# Substitutions in a minibinder against a Burkholderiales excisionase

The target was an excisionase from Burkholderiales.

Target sequence: MGAVLPFEPPVLAPPTVQLVSSRFVTIELAAAMTGFSPAAIRAKINKGVWLEDRQWIKREGRVLIDMKGYEKWVESGTA

Starting binder: SALEEVKAEIEELYKKLGPESRAAPRRLFDHVIEKFARYRGDKEKLERVKREAFRVHRNYKGERKAEFLYLLEKLISTLEAQQ

A model of the two together, with the target as the first chain:
């Protein structure tokens, strides 16, 4: 006896969350976008795999990830 | 020049490390050189570059860590003299 598999109904209600493409994002959002854990991202910063003004910046006491810098890092495989 | 001499010593370190092992020191050396040129005259930003550089070295687990530090200090001293 198989269970009835749930399906996503054709719900016309708007989504409760809008995804916005943004160049500069928090570590948590960058983790969601890249698949790295937040801890892995902090380790990359701490070890200089990601460097200030290349993959991250600090603004108002906050670390933001530059997704363009991340993209360049992925493409180059080097710093 | 003094900067070209330090760069030549850094290239000798790269030869000793080989292509995989030199990646981390090279990222840092290139970064420091670029930012000292970009942030000329900006003492606060240059201090942040230095602080980042020494933190990265402190966390470095690769070979020739002492030589890496020596060259990092020499590079920064040379760049500061050219400010």
């Amino acid at each position: 006896m198989g269970a009835v598999l749930p399906f996503e109904p054709p719900v016309l209600a708007p989504p409760t969350v809008q995804l916005v493409s943004s160049r500069f994002v928090t570590i948590e959002l960058a983790a969601a976008m890249t698949g790295f854990s937040p801890a892995a991202i902090r380790a990359k910063i701490n070890k200089g795999v990601w460097l200030e003004d290349r993959q991250w910046i600090k603004r108002e006491g906050r670390v933001l990830i530059d997704m363009k810098g991340y993209e360049k890092w992925v493409e180059s495989g080097t710093a | 020049s003094a900067l070209e001499e330090v760069k030549a010593e850094i290239e000798e370190l790269y030869k000793k490390l080989g292509p995989e092992s030199r990646a981390a020191p090279r990222r840092l050396f290139d970064h420091v050189i670029e930012k000292f040129a970009r942030y000329r005259g900006d003492k606060e930003k240059l201090e942040r570059v230095k602080r980042e550089a020494f933190r990265v070295h402190r966390n470095y687990k690769g070979e020739r860590k002492a030589e890496f530090l020596y060259l990092l200090e020499k590079l920064i001293s040379t760049l500061e003299a050219q400010q």

Every structure and binding outcome described here was computed, not measured.

## Glu34Gln and Arg55Ser

The starting binder was the first template. Its Glu34, on helix 2, formed a salt bridge with target Arg54, while Arg55, on helix 3, hydrogen-bonded to the backbone of target Ile45. Replacing both brought a large predicted loss of binding. The candidate could not be placed reliably on the target, and either lost interaction might have been responsible.

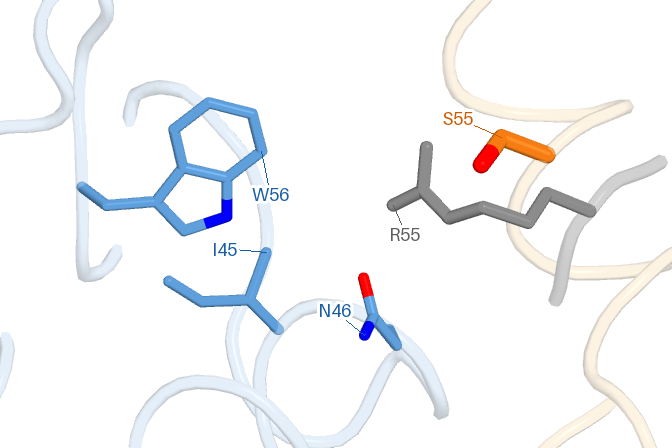
Arg55Ser near target Ile45, Asn46 and Trp56, with the old side chain gray, the new one orange and target residues blue. Dashes in these pictures mark polar contacts in a single prediction; the discussion ignores those that don't recur across predictions.

## Lys35Glu and Glu52Thr

Binder Lys35, on helix 2, only grazed target Glu52 and Asp53. The binder's own Glu52, on helix 3, lay against target Leu51 and Glu52, hydrogen-bonding to the latter's backbone despite their like charges. With both substitutions, the binder was expected to bind far less avidly. No dependable pose emerged, and the two effects could not be separated.

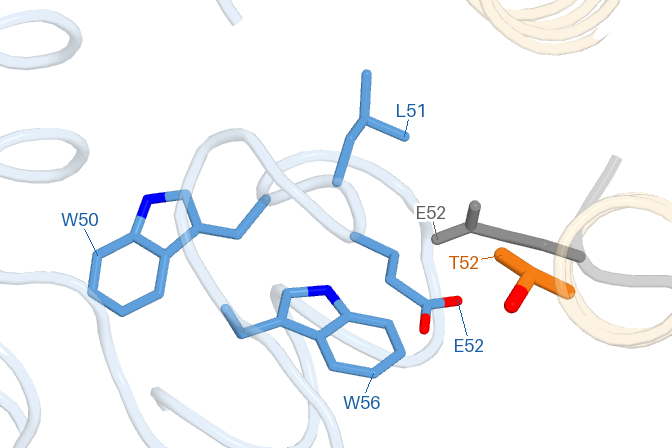
Glu52Thr near target Trp50, Leu51, Glu52 and Trp56.

## Lys35Leu

Here the lysine at the edge of target Glu52 and Asp53 changed alone. The prediction was a setback, with an uncertain binding pose. Lysine's faint contacts did not explain this, though branched, greasy leucine may have suited the polar surroundings poorly.

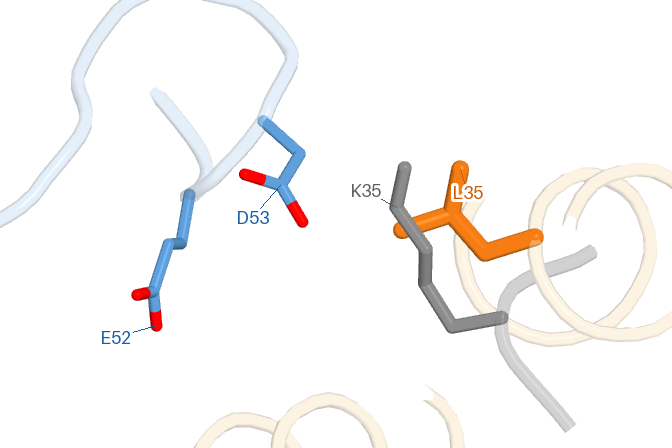
Lys35Leu beside target Glu52 and Asp53.

## Arg55Gln and Val56Gln

On binder helix 3, Arg55 bonded to the backbone of target Ile45, and Val56 rested against target Lys47 and Gly48. With glutamine at both positions, the modelled binder plausibly bound worse. Its placement was unresolved, leaving each substitution's role unclear.

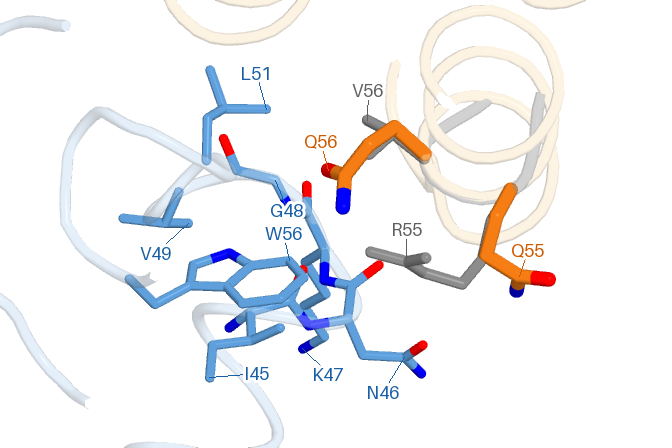
Val56Gln and Arg55Gln, laid onto the template's pose, near target Ile45, Asn46, Lys47 and Gly48.

## Arg55Gln

This candidate replaced only the arginine that reached the backbone of target Ile45. Swapped into the template, glutamine severely impaired predicted binding, and no convincing complex formed. Shorter and neutral, it probably could not match arginine's reach to a backbone carbonyl. Why adding Val56Gln had softened the loss remained unexplained.

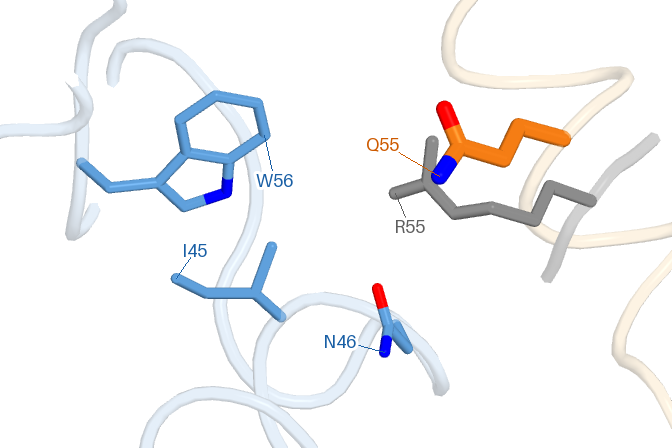
Arg55Gln near target Ile45, Asn46 and Trp56.

## Glu34Asp and Phe36Tyr

Binder Glu34 paired with target Arg54, whereas Phe36, also on helix 2, had no lasting target contact. Making both substitutions improved predicted binding, and this candidate became the template.

Asp34 kept the salt bridge, Tyr36 stayed clear of the target, and binder Lys35 now sat near the like-charged target Arg54. The shorter acid might have held the bridge more snugly, or the tyrosine might have acted within the binder, but neither was tested alone.

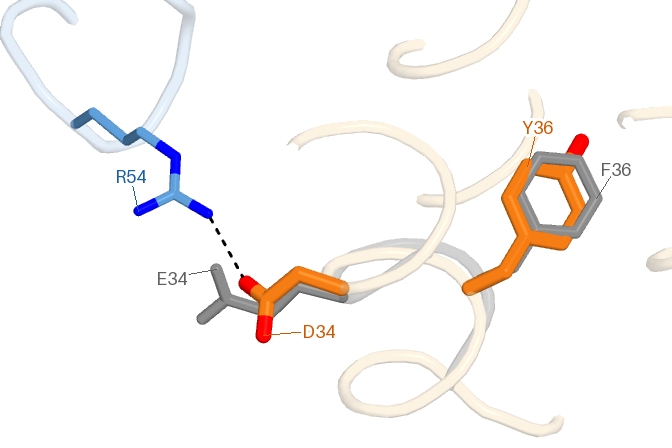
Glu34Asp and Phe36Tyr, shown with target Arg54.

## Glu52Asp

Binder Glu52 nestled against target Leu51 and bonded to the backbone of target Glu52. With aspartate there, the binder was predicted to bind much more weakly, and its pose became unreliable. Since the charge was unchanged, length probably mattered: glutamate's extra methylene offers both reach and packing surface.

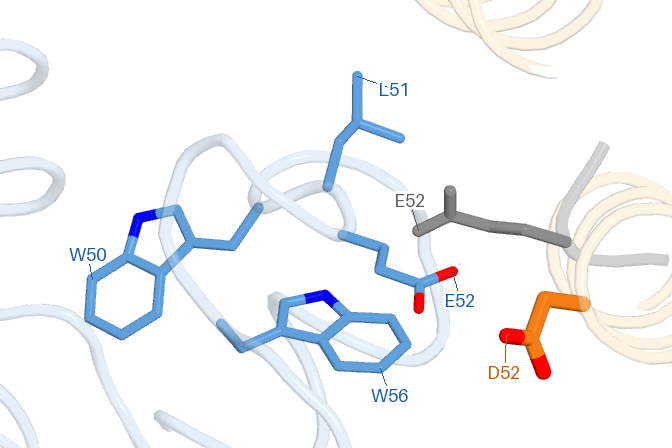
Glu52Asp near target Trp50, Leu51, Glu52 and Trp56.

## His31Tyr and Arg55Asn

Binder His31, on helix 2, leaned on target Leu51 and Arg54 and hydrogen-bonded to that arginine. Binder Arg55 held the backbone of target Ile45. Together, the substitutions were a major predicted setback, with no trustworthy pose. Losing Arg55 had already proved costly alone, so this said little about tyrosine.

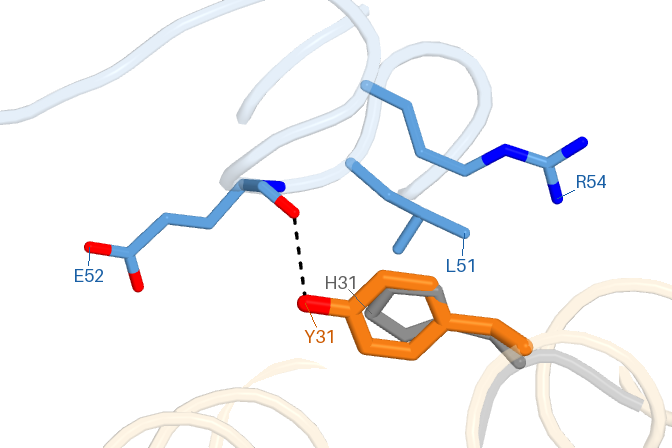
His31Tyr beside target Leu51, Glu52 and Arg54.

## Lys35His and Arg55Tyr

In the template, Lys35 sat near target Arg54, and Arg55 bonded to target Ile45. With both rings in place, the modelled binder appeared to bind far worse and had no well-defined position. Tyrosine likely could not replace arginine's flexible, charged hydrogen-bond donor, although histidine may also have contributed.

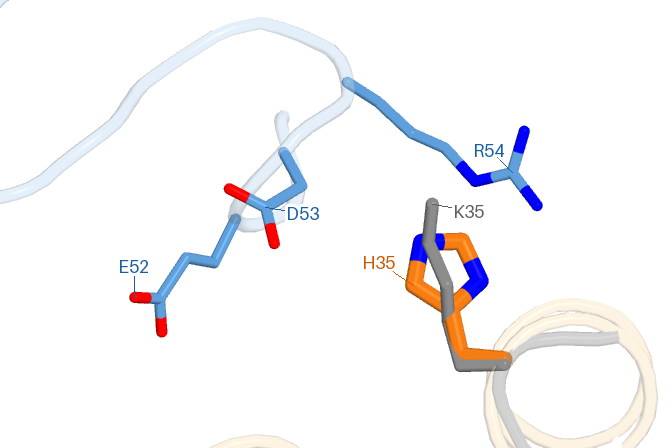
Lys35His, laid onto the template's pose, beside target Glu52, Asp53 and Arg54.

## Asp34Tyr

Binder Asp34 supplied the salt bridge to target Arg54. Introducing tyrosine sharply impaired predicted binding. The ring only brushed Arg54, binder Lys35 left that arginine's vicinity, and binder Arg55 lost its bond to target Ile45. The acid therefore seemed to help seat the wider interface.

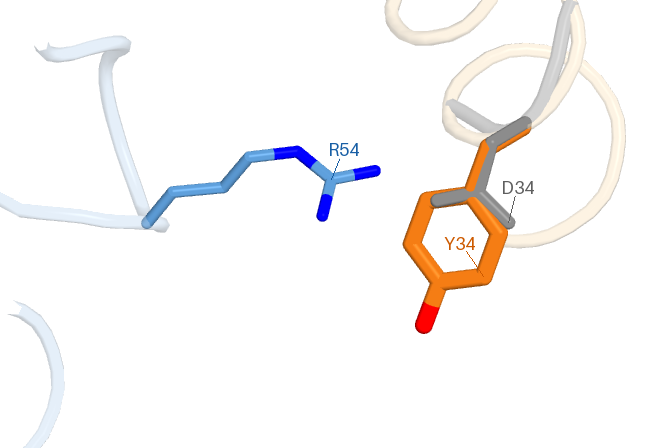
Asp34Tyr beside target Arg54.

## Lys61Asp

Binder Lys61, in the loop after helix 3, made no persistent contact with the target. Reversing its charge produced a gain in predicted binding, and the substitution joined the template. Asp61 formed a salt bridge with target Lys47, so the benefit probably came from giving that positive side chain a negative partner.

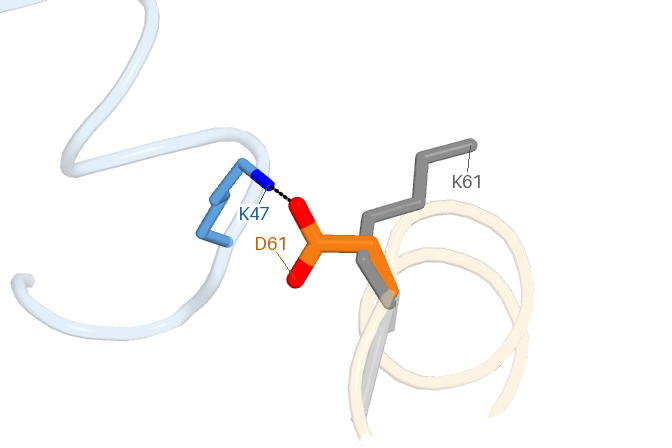
Lys61Asp beside target Lys47.

## His31Tyr

Binder His31 still lay against target Leu51 and Arg54, hydrogen-bonding to the latter. With tyrosine alone, the binder was expected to bind more avidly, and this candidate became the template.

Tyr31 kept the packing but hydrogen-bonded to the backbone of target Glu52 instead, plausibly thanks to its longer reach. Binder Arg27 gained contact with target Ala79, and binder Lys35 settled against target Asp53 and bonded to its backbone, while binder Val56 lost touch with target Lys47. The earlier loss with Tyr31 now looked attributable to Arg55Asn, though the template had since gained Asp61.

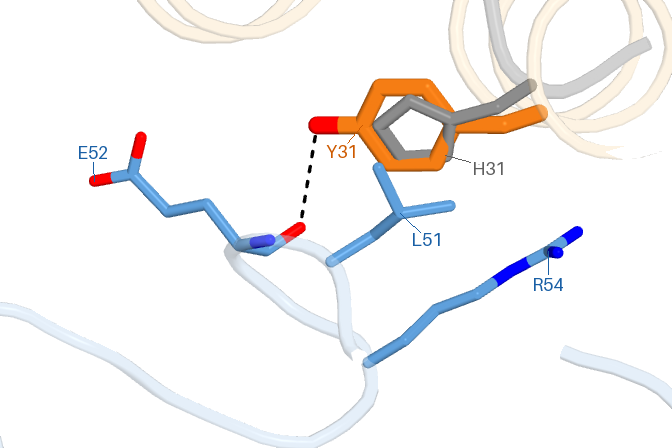
His31Tyr beside target Leu51, Glu52 and Arg54.

## Lys35Met

Binder Lys35 now touched target Asp53 and bonded to its backbone, while remaining close to target Arg54. In the predictions, methionine was a roughly neutral change, and the template kept lysine.

Met35 gave up the Asp53 contacts and merely skimmed Arg54. Relief from charge repulsion may have offset the lost bond. Its flexible, unbranched chain might also have fitted better than leucine's, though leucine was tried in an earlier template.

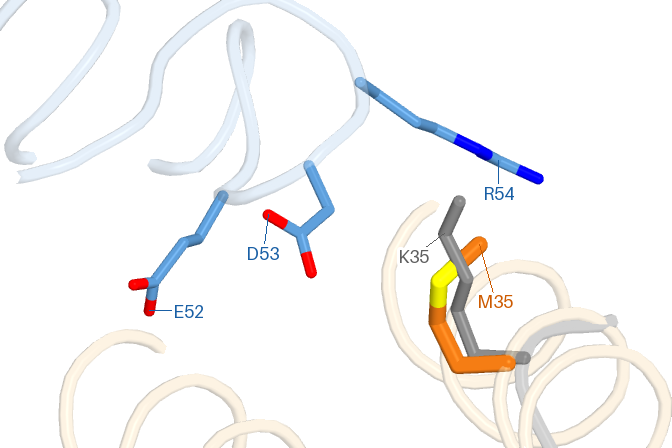
Lys35Met beside target Glu52, Asp53 and Arg54.

## Ala24Gln and Glu52Ser

Binder Ala24, on helix 2, had no regular target contact. Binder Glu52 lay against target Leu51, Glu52 and Trp56 and bonded to the Glu52 backbone. With both replaced, the modelled binder appeared to bind much worse.

Gln24 bonded to the backbone of target Lys47, Ser52 bonded to target Glu52, and binder Arg48 gained packing against that glutamate. However, position 52 lost its packing, binder Arg27 lost its backbone bond to target Gly48, and binder Arg55 lost those to target Ile45 and Asn46. The new contacts apparently could not compensate.

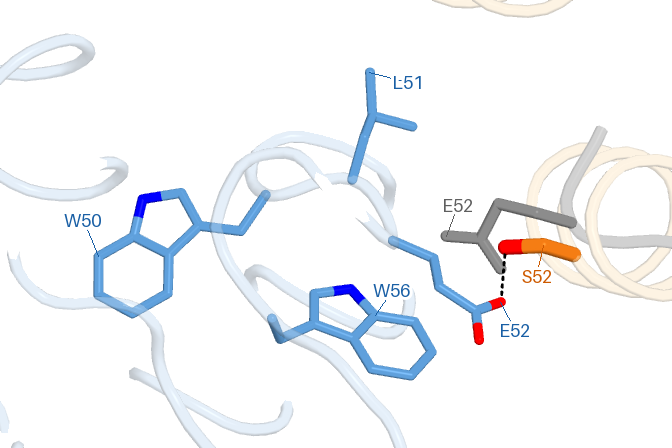
Glu52Ser near target Trp50, Leu51, Glu52 and Trp56.

## Leu46Gln

Binder Leu46, on helix 3, did not consistently touch the target. Swapping in glutamine left predicted binding about the same, and it was not carried forward. Gln46 also stayed off the interface, and binder Arg27 lost contact with target Ala79 at no evident cost.

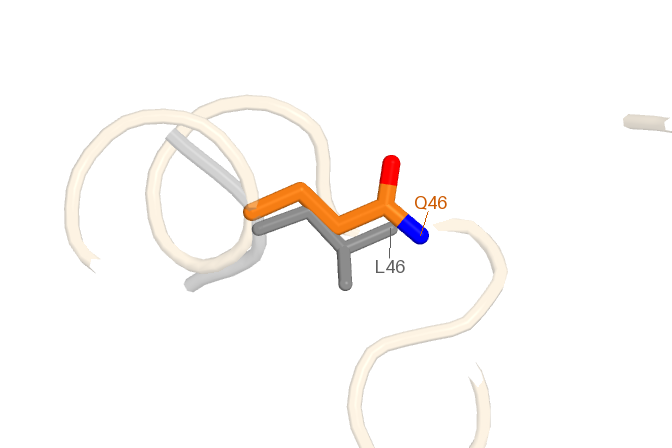
Leu46Gln, with no target residue close enough to draw.

## Glu52Ser

This time, binder Glu52 changed alone at its site against target Leu51, Glu52 and Trp56. The result was a loss of predicted binding, though smaller than with Ala24Gln included.

Ser52 touched and hydrogen-bonded to target Glu52, and binder Arg48 again leaned on that residue. But position 52 no longer reached target Leu51 or Trp56, and binder Arg55 again lost its backbone bonds. As with aspartate, a shorter side chain seemed unable to support this part of the interface, even with the like charge removed.

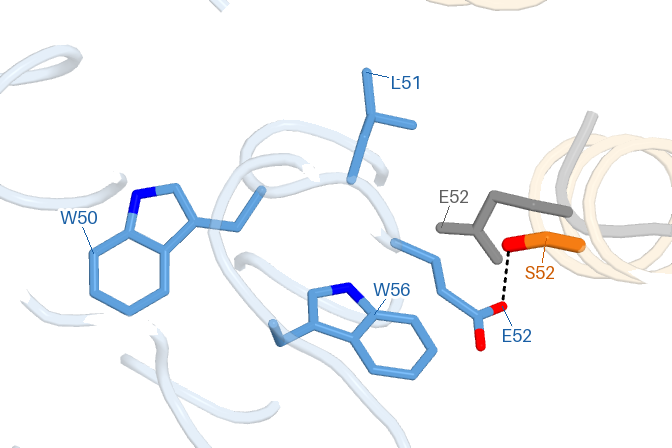
Glu52Ser near target Trp50, Leu51, Glu52 and Trp56.

## Tyr60Phe

Binder Tyr60, in the loop after helix 3, had no stable target contact. With phenylalanine, the binder was expected to bind much as before, so the template stayed unchanged. Phe60 did not engage the target either, suggesting that the hydroxyl mattered little.

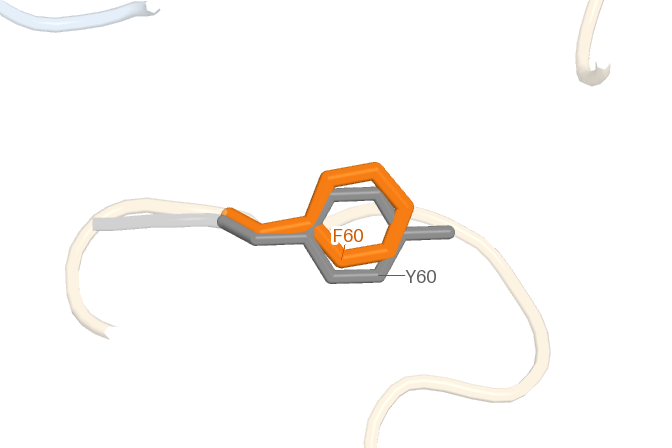
Tyr60Phe, with no target residue close enough to draw.

## What this target wants from a binder

The best design carried His31Tyr, Glu34Asp, Phe36Tyr and Lys61Asp. It had a confidently modelled interface and was predicted to bind far better than the starting binder.

Final sequence: SALEEVKAEIEELYKKLGPESRAAPRRLFDYVIDKYARYRGDKEKLERVKREAFRVHRNYDGERKAEFLYLLEKLISTLEAQQ

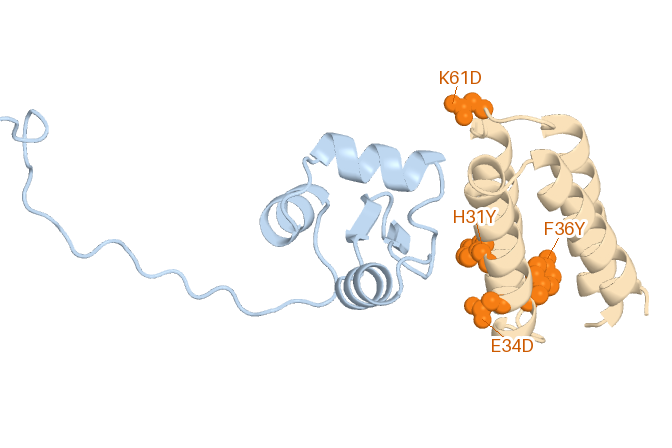
The final complex, with the target pale blue, the binder pale orange and side chains that differ from the start as orange spheres.

The predictions favored acids facing the target's positive residues: binder Asp34 opposite Arg54, and binder Asp61 opposite Lys47. They also favored long side chains that combined packing with hydrogen bonds to the target's backbone. Binder Tyr31 and Glu52 both lay against target Leu51 and bonded to target Glu52, while binder Arg55 reached target Ile45 and Asn46.

Other binder residues supported the modelled interface but were never varied. Arg27 bonded to target Gly48, Tyr39 to target Asp53 and Asn59 to target Asn46 and Lys47, while Arg48 paired with target Glu52 and Asp53. Binder position 35 accepted lysine or methionine, and positions 46 and 60 tolerated the substitutions tried.

The predictions argued against replacing Arg55, putting tyrosine in place of the acid at 34, or placing leucine at 35. They also disfavored shortening binder Glu52, whose reach seemed to matter more than the like charge beside it.